Editing a minibinder against a SUF system FeS assembly protein

Target, a NifU family protein from Candidatus Magasanikbacteria (possibly one domain of it): MRLELPHSEIEAVYKEMILELFRHPLNKKIPKRYDVKRRGLNPSCGDEIEVMIAWEEGKLSDIGHQGQGCAISQAAASLITDYVKGKTATEILSITNTDMINMLGIPVSYTRIKCALLCLSTIQDALT

Starting binder, 63 residues: QKKHKYSSEKEEEIQELLKMMEFFVRQMEKAEKKSENDDEDEKKYKTYLRLFKKALKILKKLQ

This is the structural model for those sequences.
């Protein structure tokens, strides 16, 4: 989690980005083909996600996600699914929870942390 | 790299802005490549351009 620092202008841009990604998500689709499908559920808030991953030559060639959730979980799904394209399983498994929170760029409350991490954990579960 | 004082905090903000701006540019490039200029792609391009300009304005204040 971020400390409270005098950077509210940067945070405001992140908040606008999050709203855009919630309204017009990236990769919210069923890919034309996929090799793996995995579901994730956050029982605390009822968020649900399904990810579908296509592999090509050991790299993630395409990914889609479906589901319902709060703005944080849906924006996080857009960010992480865009980020993992072209990466190997090893690279994807090395992505930390801190990395995911930093991509959101705003403070995430303790009660919303699982929302922010749902898609990343679901992707990583699909690789193990 | 040097990590010092309040100067280090400013450098972290600069790096955050550069990464954010790179992401916005990538989304603008995707919107252009989708061809056809449908209304959704044009709106997406304009939105990320606006966010890019906001980030650039902040970056100029830090430098």
């Amino acid at each position: 989690m971020r400390l409270e620092l005098p950077h509210s202008e940067i945070e405001a841009v992140y908040k606008e980005m999050i709203l855009e990604l919630f309204r017009h998500p990236l990769n919210k689709k069923i890919p034309k083909r996929y090799d793996v499908k995995r579901r994730g559920l956050n029982p605390s808030c009822g968020d649900e996600i399904e990810v579908m991953i296509a592999w090509e030559e050991g790299k993630l060639s395409d990914i889609g996600h479906q589901g319902q959730g709060c703005a944080i979980s849906q924006a996080a799904a857009s960010l992480i699914t865009d980020y993992v394209k072209g990466k190997t399983a090893t690279e994807i498994l090395s992505i930390t929870n801190t990395d995911m929170i930093n991509m959101l760029g705003i403070p995430v409350s303790y009660t919303r942390i699982k929302c922010a991490l749902l898609c990343l954990s679901t992707i990583q579960d699909a690789l193990t | 790299q040097k990590k010092h004082k309040y100067s280090s905090e400013k450098e972290e903000e600069i790096q955050e802005l550069l990464k954010m701006m790179e992401f916005f540019v990538r989304q603008m490039e995707k919107a252009e490549k989708k061809s056809e200029n449908d209304d959704e792609d044009e709106k997406k391009y304009k939105t990320y351009l606006r966010l890019f300009k906001k980030a650039l304005k902040i970056l100029k204040k830090l430098q």

Two binder helices lie across a site with a hydrophobic stretch, including the target's Ile10, Val13, Met17 and Leu21, flanked by its acidic Glu9, Glu16, Glu20 and Asp82. All structures and binding effects here are computed, not measured. Each trial is compared with the baseline, the best design so far.

Trial 1 is p.Glu13Leu/p.Lys19Gln. Binder Glu13 rests against the target's His7 and Ile10, while Lys19 has no lasting contact. Predicted affinity is higher, and both edits enter the baseline. Leu13 keeps those partners and adds target Leu5, and binder Ile58 now reaches target Pro6. Gln19 stays out of contact. Leucine plausibly suits this nonpolar patch better than a carboxylate, though the edits are not tested separately.

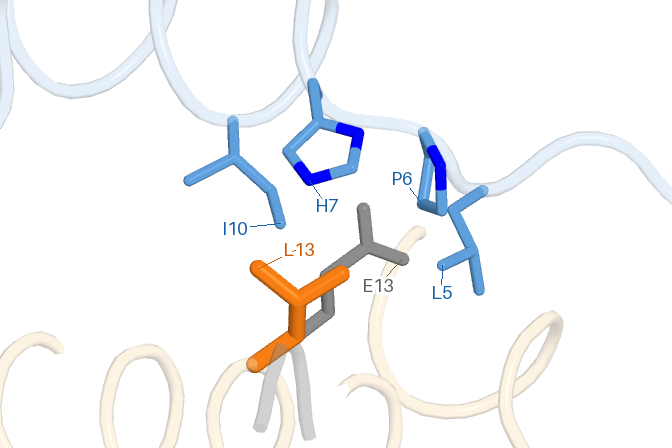
Binder p.Glu13Leu beside target Leu5, Pro6, His7 and Ile10, with the old side chain gray, the new one orange and target residues blue. Throughout, dashed lines are the polar contacts of just the one model drawn; a bond that most other predictions lack is treated as absent in the text.

Trial 2 tries p.Tyr6Phe/p.Ile58Leu. Binder Tyr6 has no regular partner, and Ile58 touches the target's Pro6, Glu9 and Ile10. Predicted affinity holds about level, so the baseline stays. Leu58 meets the same three residues and Phe6 none, suggesting that either aliphatic shape fits at 58.

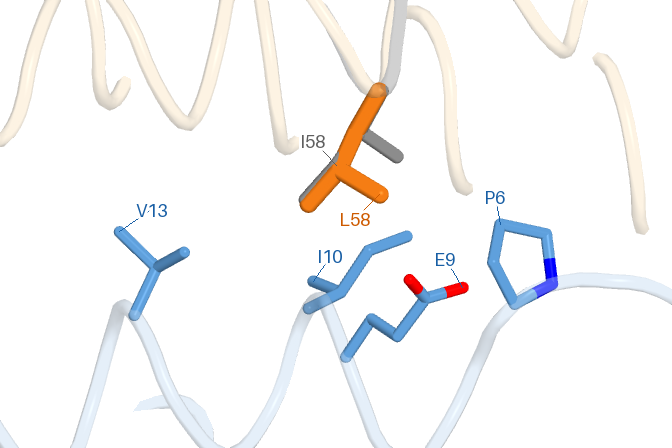
Binder p.Ile58Leu with target Pro6, Glu9, Ile10 and Val13.

In trial 3, p.Lys30Ser/p.Leu51Val changes a lysine that forms a salt bridge with target Asp82, close to target Lys85, and a leucine lying against target Glu16 and Met17. The result is much lower predicted affinity, and the pair is dropped. Ser30 loses the bridge, while Val51 keeps its partners and adds target Glu20. The binder shifts, gaining hydrogen bonds to the target backbone but pulling its Phe23 off target Met17 and Leu21. Either shortened side chain could be responsible.

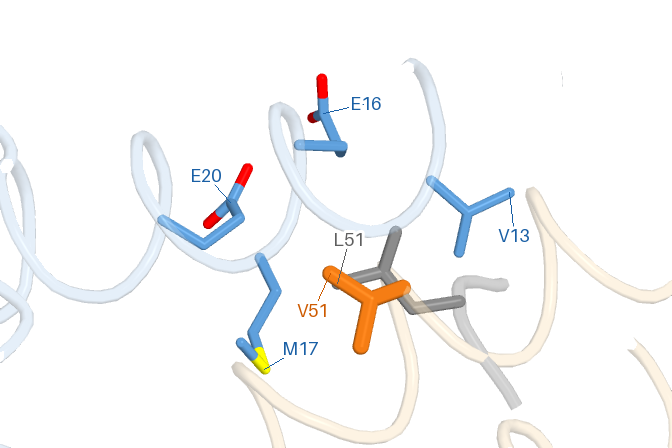
Binder p.Leu51Val with target Val13, Glu16, Met17 and Glu20.

Trial 4 is p.Glu40Asp/p.Lys61Asp. Binder Glu40 grazes target His24, and Lys61 makes a salt bridge with target Glu9. With predicted affinity essentially unchanged, neither edit is kept. Neither aspartate holds a target contact, so this bridge near the binder's end seems dispensable.

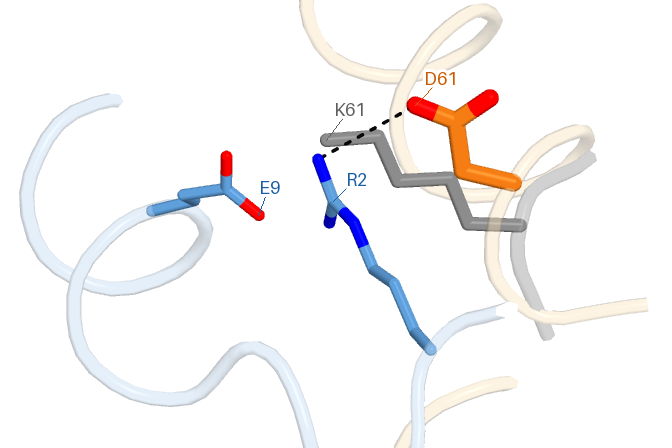
Binder p.Lys61Asp with target Arg2 and Glu9.

Trial 5 makes p.Glu16Asp/p.Ile58Lys. Binder Glu16 only brushes the target's Ile10 and Tyr14, while Ile58 covers its Pro6, Glu9 and Ile10. Predicted affinity is far lower, and the baseline stands. The variant cannot be placed reliably on the target. A charge may sit poorly where isoleucine and leucine both fit, but Asp16, which favors helices less than glutamate, could also contribute.

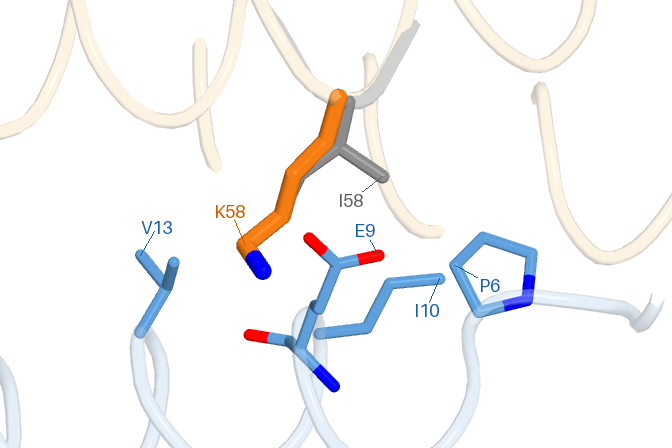
Binder p.Ile58Lys overlaid on the baseline pose, with target Pro6, Glu9, Ile10 and Val13.

Trial 6, p.Tyr48Arg, replaces a binder ring that leans on target Glu20. The variant has much lower predicted affinity and is discarded. Its binding position is too uncertain to read contacts from. Although arginine might seem a natural partner for glutamate, a broad ring surface may matter more here than opposite charge.

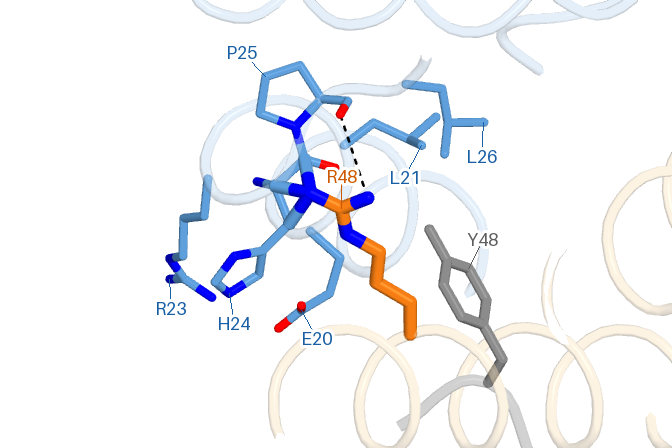
Binder p.Tyr48Arg with target Glu20, Leu21, Arg23, His24, Pro25 and Leu26.

Trial 7 is p.Glu9Lys/p.Phe24Tyr. Binder Glu9 touches target Leu5 and hydrogen-bonds to target His7, and binder Phe24 sits against the target's Val13 and Met17. Predicted affinity ends up far lower, so both edits go. No dependable arrangement emerges. Burying a hydroxyl against nonpolar residues could be costly, as could reversing the charge beside target His7, and this trial cannot separate the two.

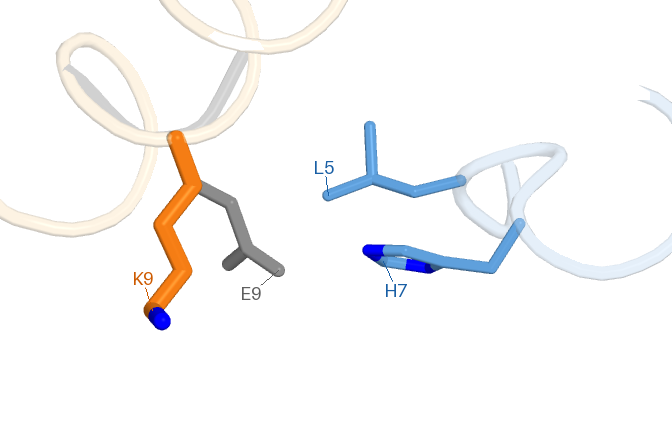
Binder p.Glu9Lys overlaid on the baseline pose, with target Leu5 and His7.

Trial 8 makes p.Leu51Ser alone, where the binder's leucine contacts target Glu16 and Met17. This gives much lower predicted affinity and is not kept. The binder no longer settles into a clear position. Serine probably leaves a polar gap over the methionine, and a need for nonpolar bulk would also fit the valine variant in trial 3.

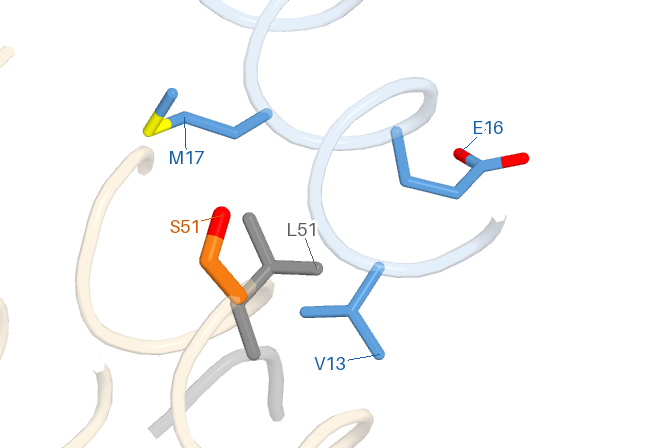
Binder p.Leu51Ser with target Val13, Glu16 and Met17.

In trial 9, p.Met20Leu changes a binder residue resting on the target's Val13 and Tyr14. Predicted affinity is about the same, and methionine stays. Leu20 keeps target Tyr14 and trades Val13 for Met17, apparently exchanging one hydrophobic contact for a comparable one.

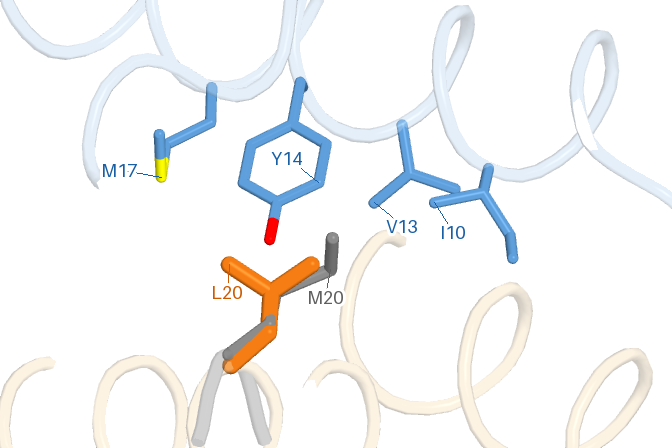
Binder p.Met20Leu with target Ile10, Val13, Tyr14 and Met17.

Trial 10 is p.Leu13Glu/p.Tyr48Trp. Binder Leu13 touches the target's Leu5, His7 and Ile10, and Tyr48 its Glu20. There is no clear change in predicted affinity, so the baseline remains. Glu13 retains only target Ile10, and other binder contacts with target Leu5 and Pro6 disappear, but Trp48 spreads across target Met17, Glu20 and Leu21. The larger ring may offset the losses, or Leu13 may matter less than trial 1 suggests.

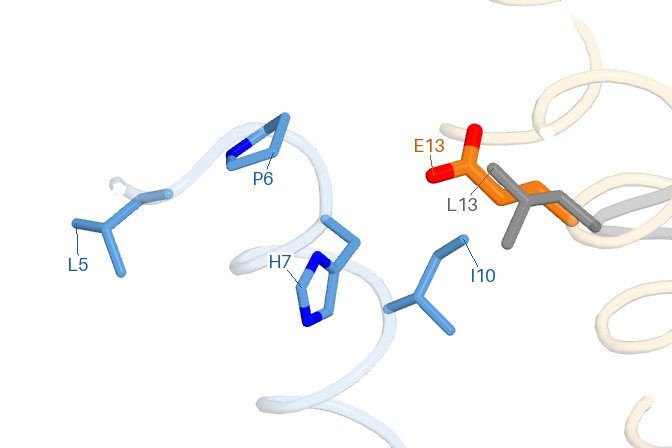
Binder p.Leu13Glu with target Leu5, Pro6, His7 and Ile10.

Trial 11, p.Lys30Asn, changes only the binder lysine paired with target Asp82. Predicted affinity is far lower, and lysine is retained. The modelled complex becomes unreliable. Like serine in trial 3, asparagine is short and neutral, so the salt bridge likely matters despite the like charge of target Lys85 nearby.

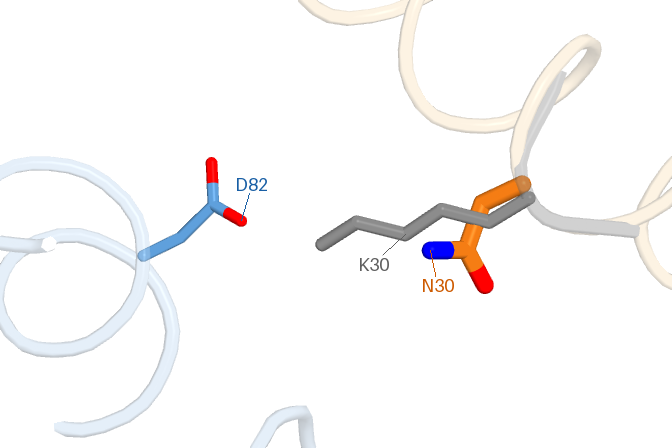
Binder p.Lys30Asn overlaid on the baseline pose, with target Asp82.

Trial 12 is p.Lys44Ile, at a binder residue that just skims the target's Glu20 and His24. Predicted affinity comes out higher, and Ile44 joins the baseline. It sits against target His24, which also gains a hydrogen bond from binder Glu40. A compact hydrophobic side chain probably covers the histidine ring better than a flexible lysine.

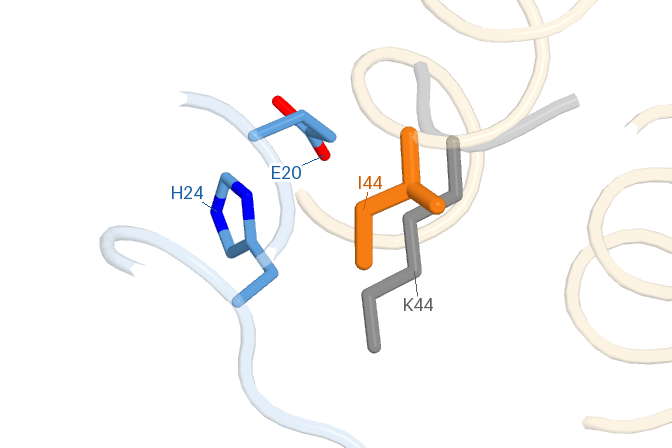
Binder p.Lys44Ile with target Glu20 and His24.

Trial 13 tries p.Lys43Glu, where the binder's lysine has no persistent target partner. The charge reversal leaves predicted affinity about where it was and is not adopted. Glu43 finds no partner either, as expected for a position outside the interface.

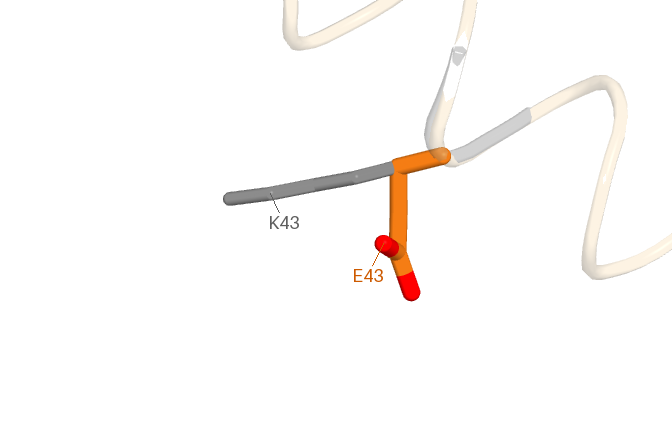
Binder p.Lys43Glu, with no target residue near enough to draw.

Trial 14 makes p.Glu16Gln/p.Lys61Arg. Binder Glu16 now lies against target Tyr14 and hydrogen-bonds to it, while Lys61 pairs with target Glu9. Predicted affinity is similar, and the baseline is unchanged. Both replacements preserve those interactions, and binder Leu51 adds target Val13. Position 16 apparently needs no charge for its hydrogen bond.

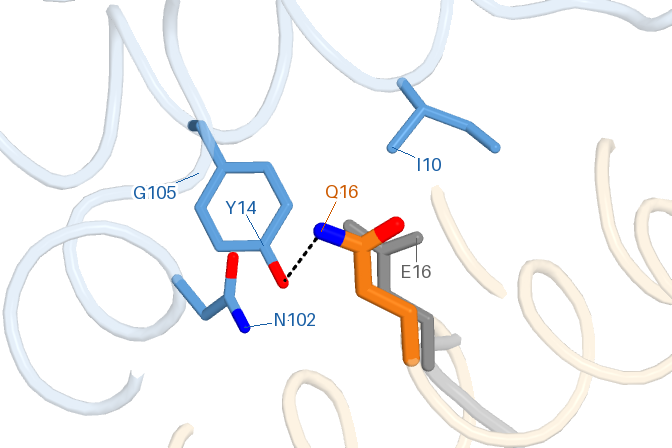
Binder p.Glu16Gln with target Ile10, Tyr14, Asn102 and Gly105.

Trial 15 is p.Phe23Tyr/p.Ile44Arg. Binder Phe23 nestles among the target's Met17, Leu21, Leu26 and Leu79, and Ile44 covers its His24. Much lower predicted affinity rules the pair out. Tyr23 keeps only target Met17 and Leu79, and Arg44 merely grazes target Glu20 and Leu26. Among other losses, binder Arg26 gives up its bridge to target Asp82. Both edits add polarity where nonpolar side chains fit, so either may be the cause.

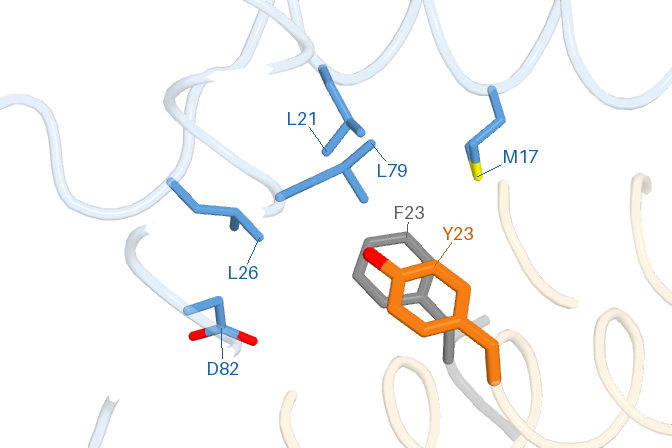
Binder p.Phe23Tyr with target Met17, Leu21, Leu26, Leu79 and Asp82.

In trial 16, p.Arg26Lys/p.Glu40Gly changes binder residues that form a salt bridge with target Asp82 and a hydrogen bond with target His24, respectively. Predicted affinity hardly moves, and neither is carried forward. Lys26 keeps the bridge, Gly40 loses the hydrogen bond, and binder Tyr6 picks up target Leu3. That hydrogen bond seems optional, which points to Ile44's own contact as the gain in trial 12.

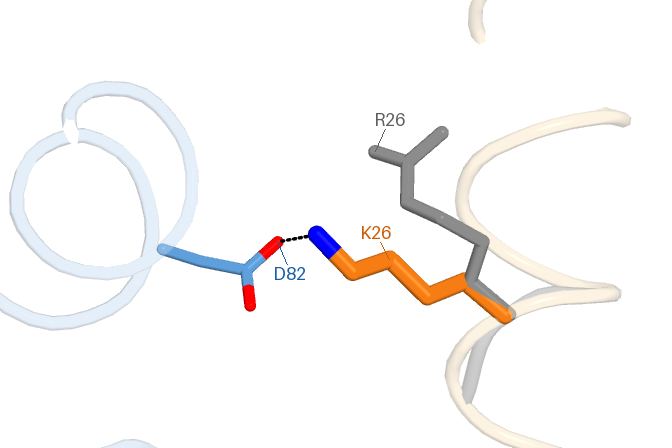
Binder p.Arg26Lys with target Asp82.

Trial 17, p.Glu12Tyr, alters a binder residue with no consistent target contact. Predicted affinity stays much the same, as does the baseline. The ring only brushes target Asn102, probably burying too little surface to help.

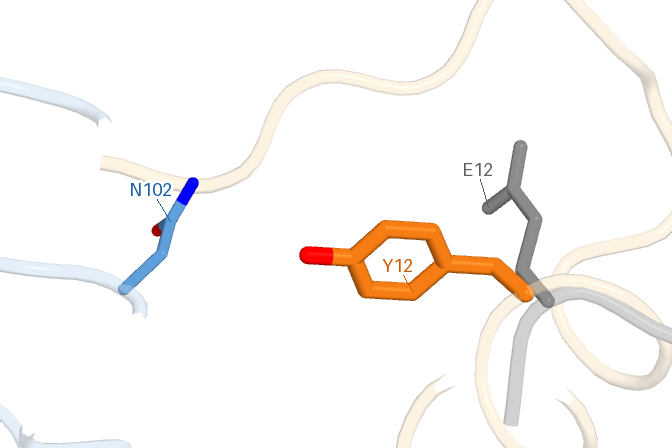
Binder p.Glu12Tyr with target Asn102.

Trial 18 is p.Phe23His, in the pocket formed by the target's Met17, Leu21, Leu26 and Leu79. Predicted affinity is far lower, so phenylalanine stays. His23 makes only faint contact with those four and target Asp82. Taken with the tyrosine variant, this suggests the pocket prefers a wholly nonpolar ring.

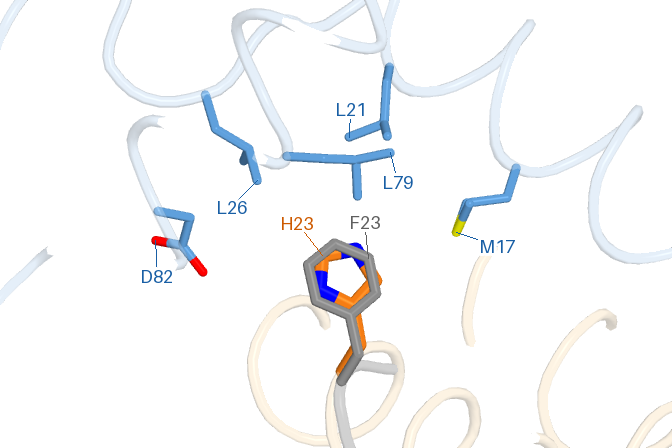
Binder p.Phe23His with target Met17, Leu21, Leu26, Leu79 and Asp82.

Trial 19 makes p.Leu13Phe/p.Tyr48Phe. Binder Leu13 contacts the target's Leu5, His7 and Ile10, and Tyr48 its Glu20. The pair has much lower predicted affinity and is set aside. Phe13 adds target Pro6, but Phe48 leaves target Glu20 and only skims Leu21, while binder Ile44 loses target His24. Extra bulk at 13 may tilt the binder, or 48 may need a ring with a polar group, as tyrosine and tryptophan have.

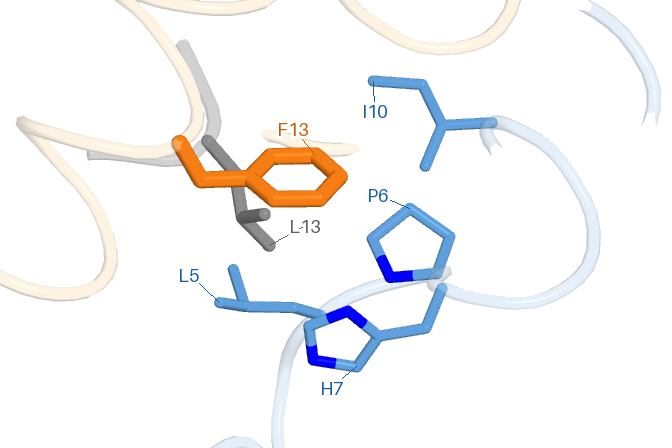
Binder p.Leu13Phe with target Leu5, Pro6, His7 and Ile10.

The best design is the baseline from trial 12, carrying p.Glu13Leu/p.Lys19Gln/p.Lys44Ile. Its predicted affinity is far higher than the starting binder's, and its interface is modelled with confidence.

Final binder: QKKHKYSSEKEELIQELLQMMEFFVRQMEKAEKKSENDDEDEKIYKTYLRLFKKALKILKKLQ

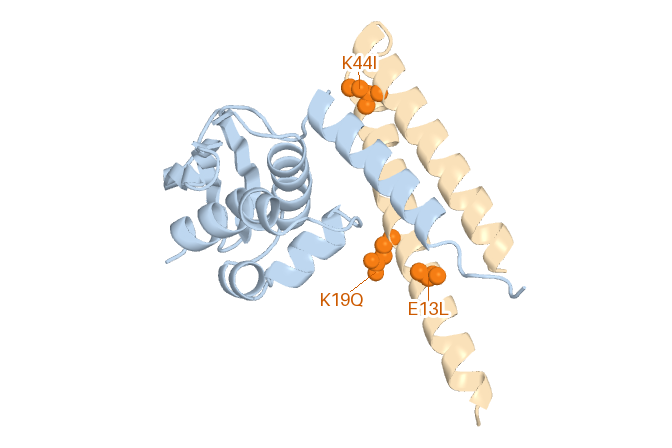
The final complex, with the target pale blue, the binder pale orange and side chains changed from the start as orange spheres.

For this target, the predictions favor a hydrophobic center with positive charge at one edge. Single edits give the clearest support to binder Phe23 in the pocket of target Met17, Leu21, Leu26 and Leu79, Leu51 over target Met17, Ile44 against target His24, Tyr48 at target Glu20, and Lys30 paired with target Asp82. Paired edits suggest, less firmly, leucine at binder 13 and isoleucine or leucine at 58 around target Ile10, phenylalanine at 24, and tryptophan as an alternative at 48.

The predictions tolerate methionine or leucine at binder 20, arginine or lysine at 26, and the changes tried at 12, 40, 43 and 61. They argue against polar rings at binder 23, small side chains at 51, short neutral ones at 30, and placing a positive charge at 44, 48 or 58 just because a target glutamate is nearby.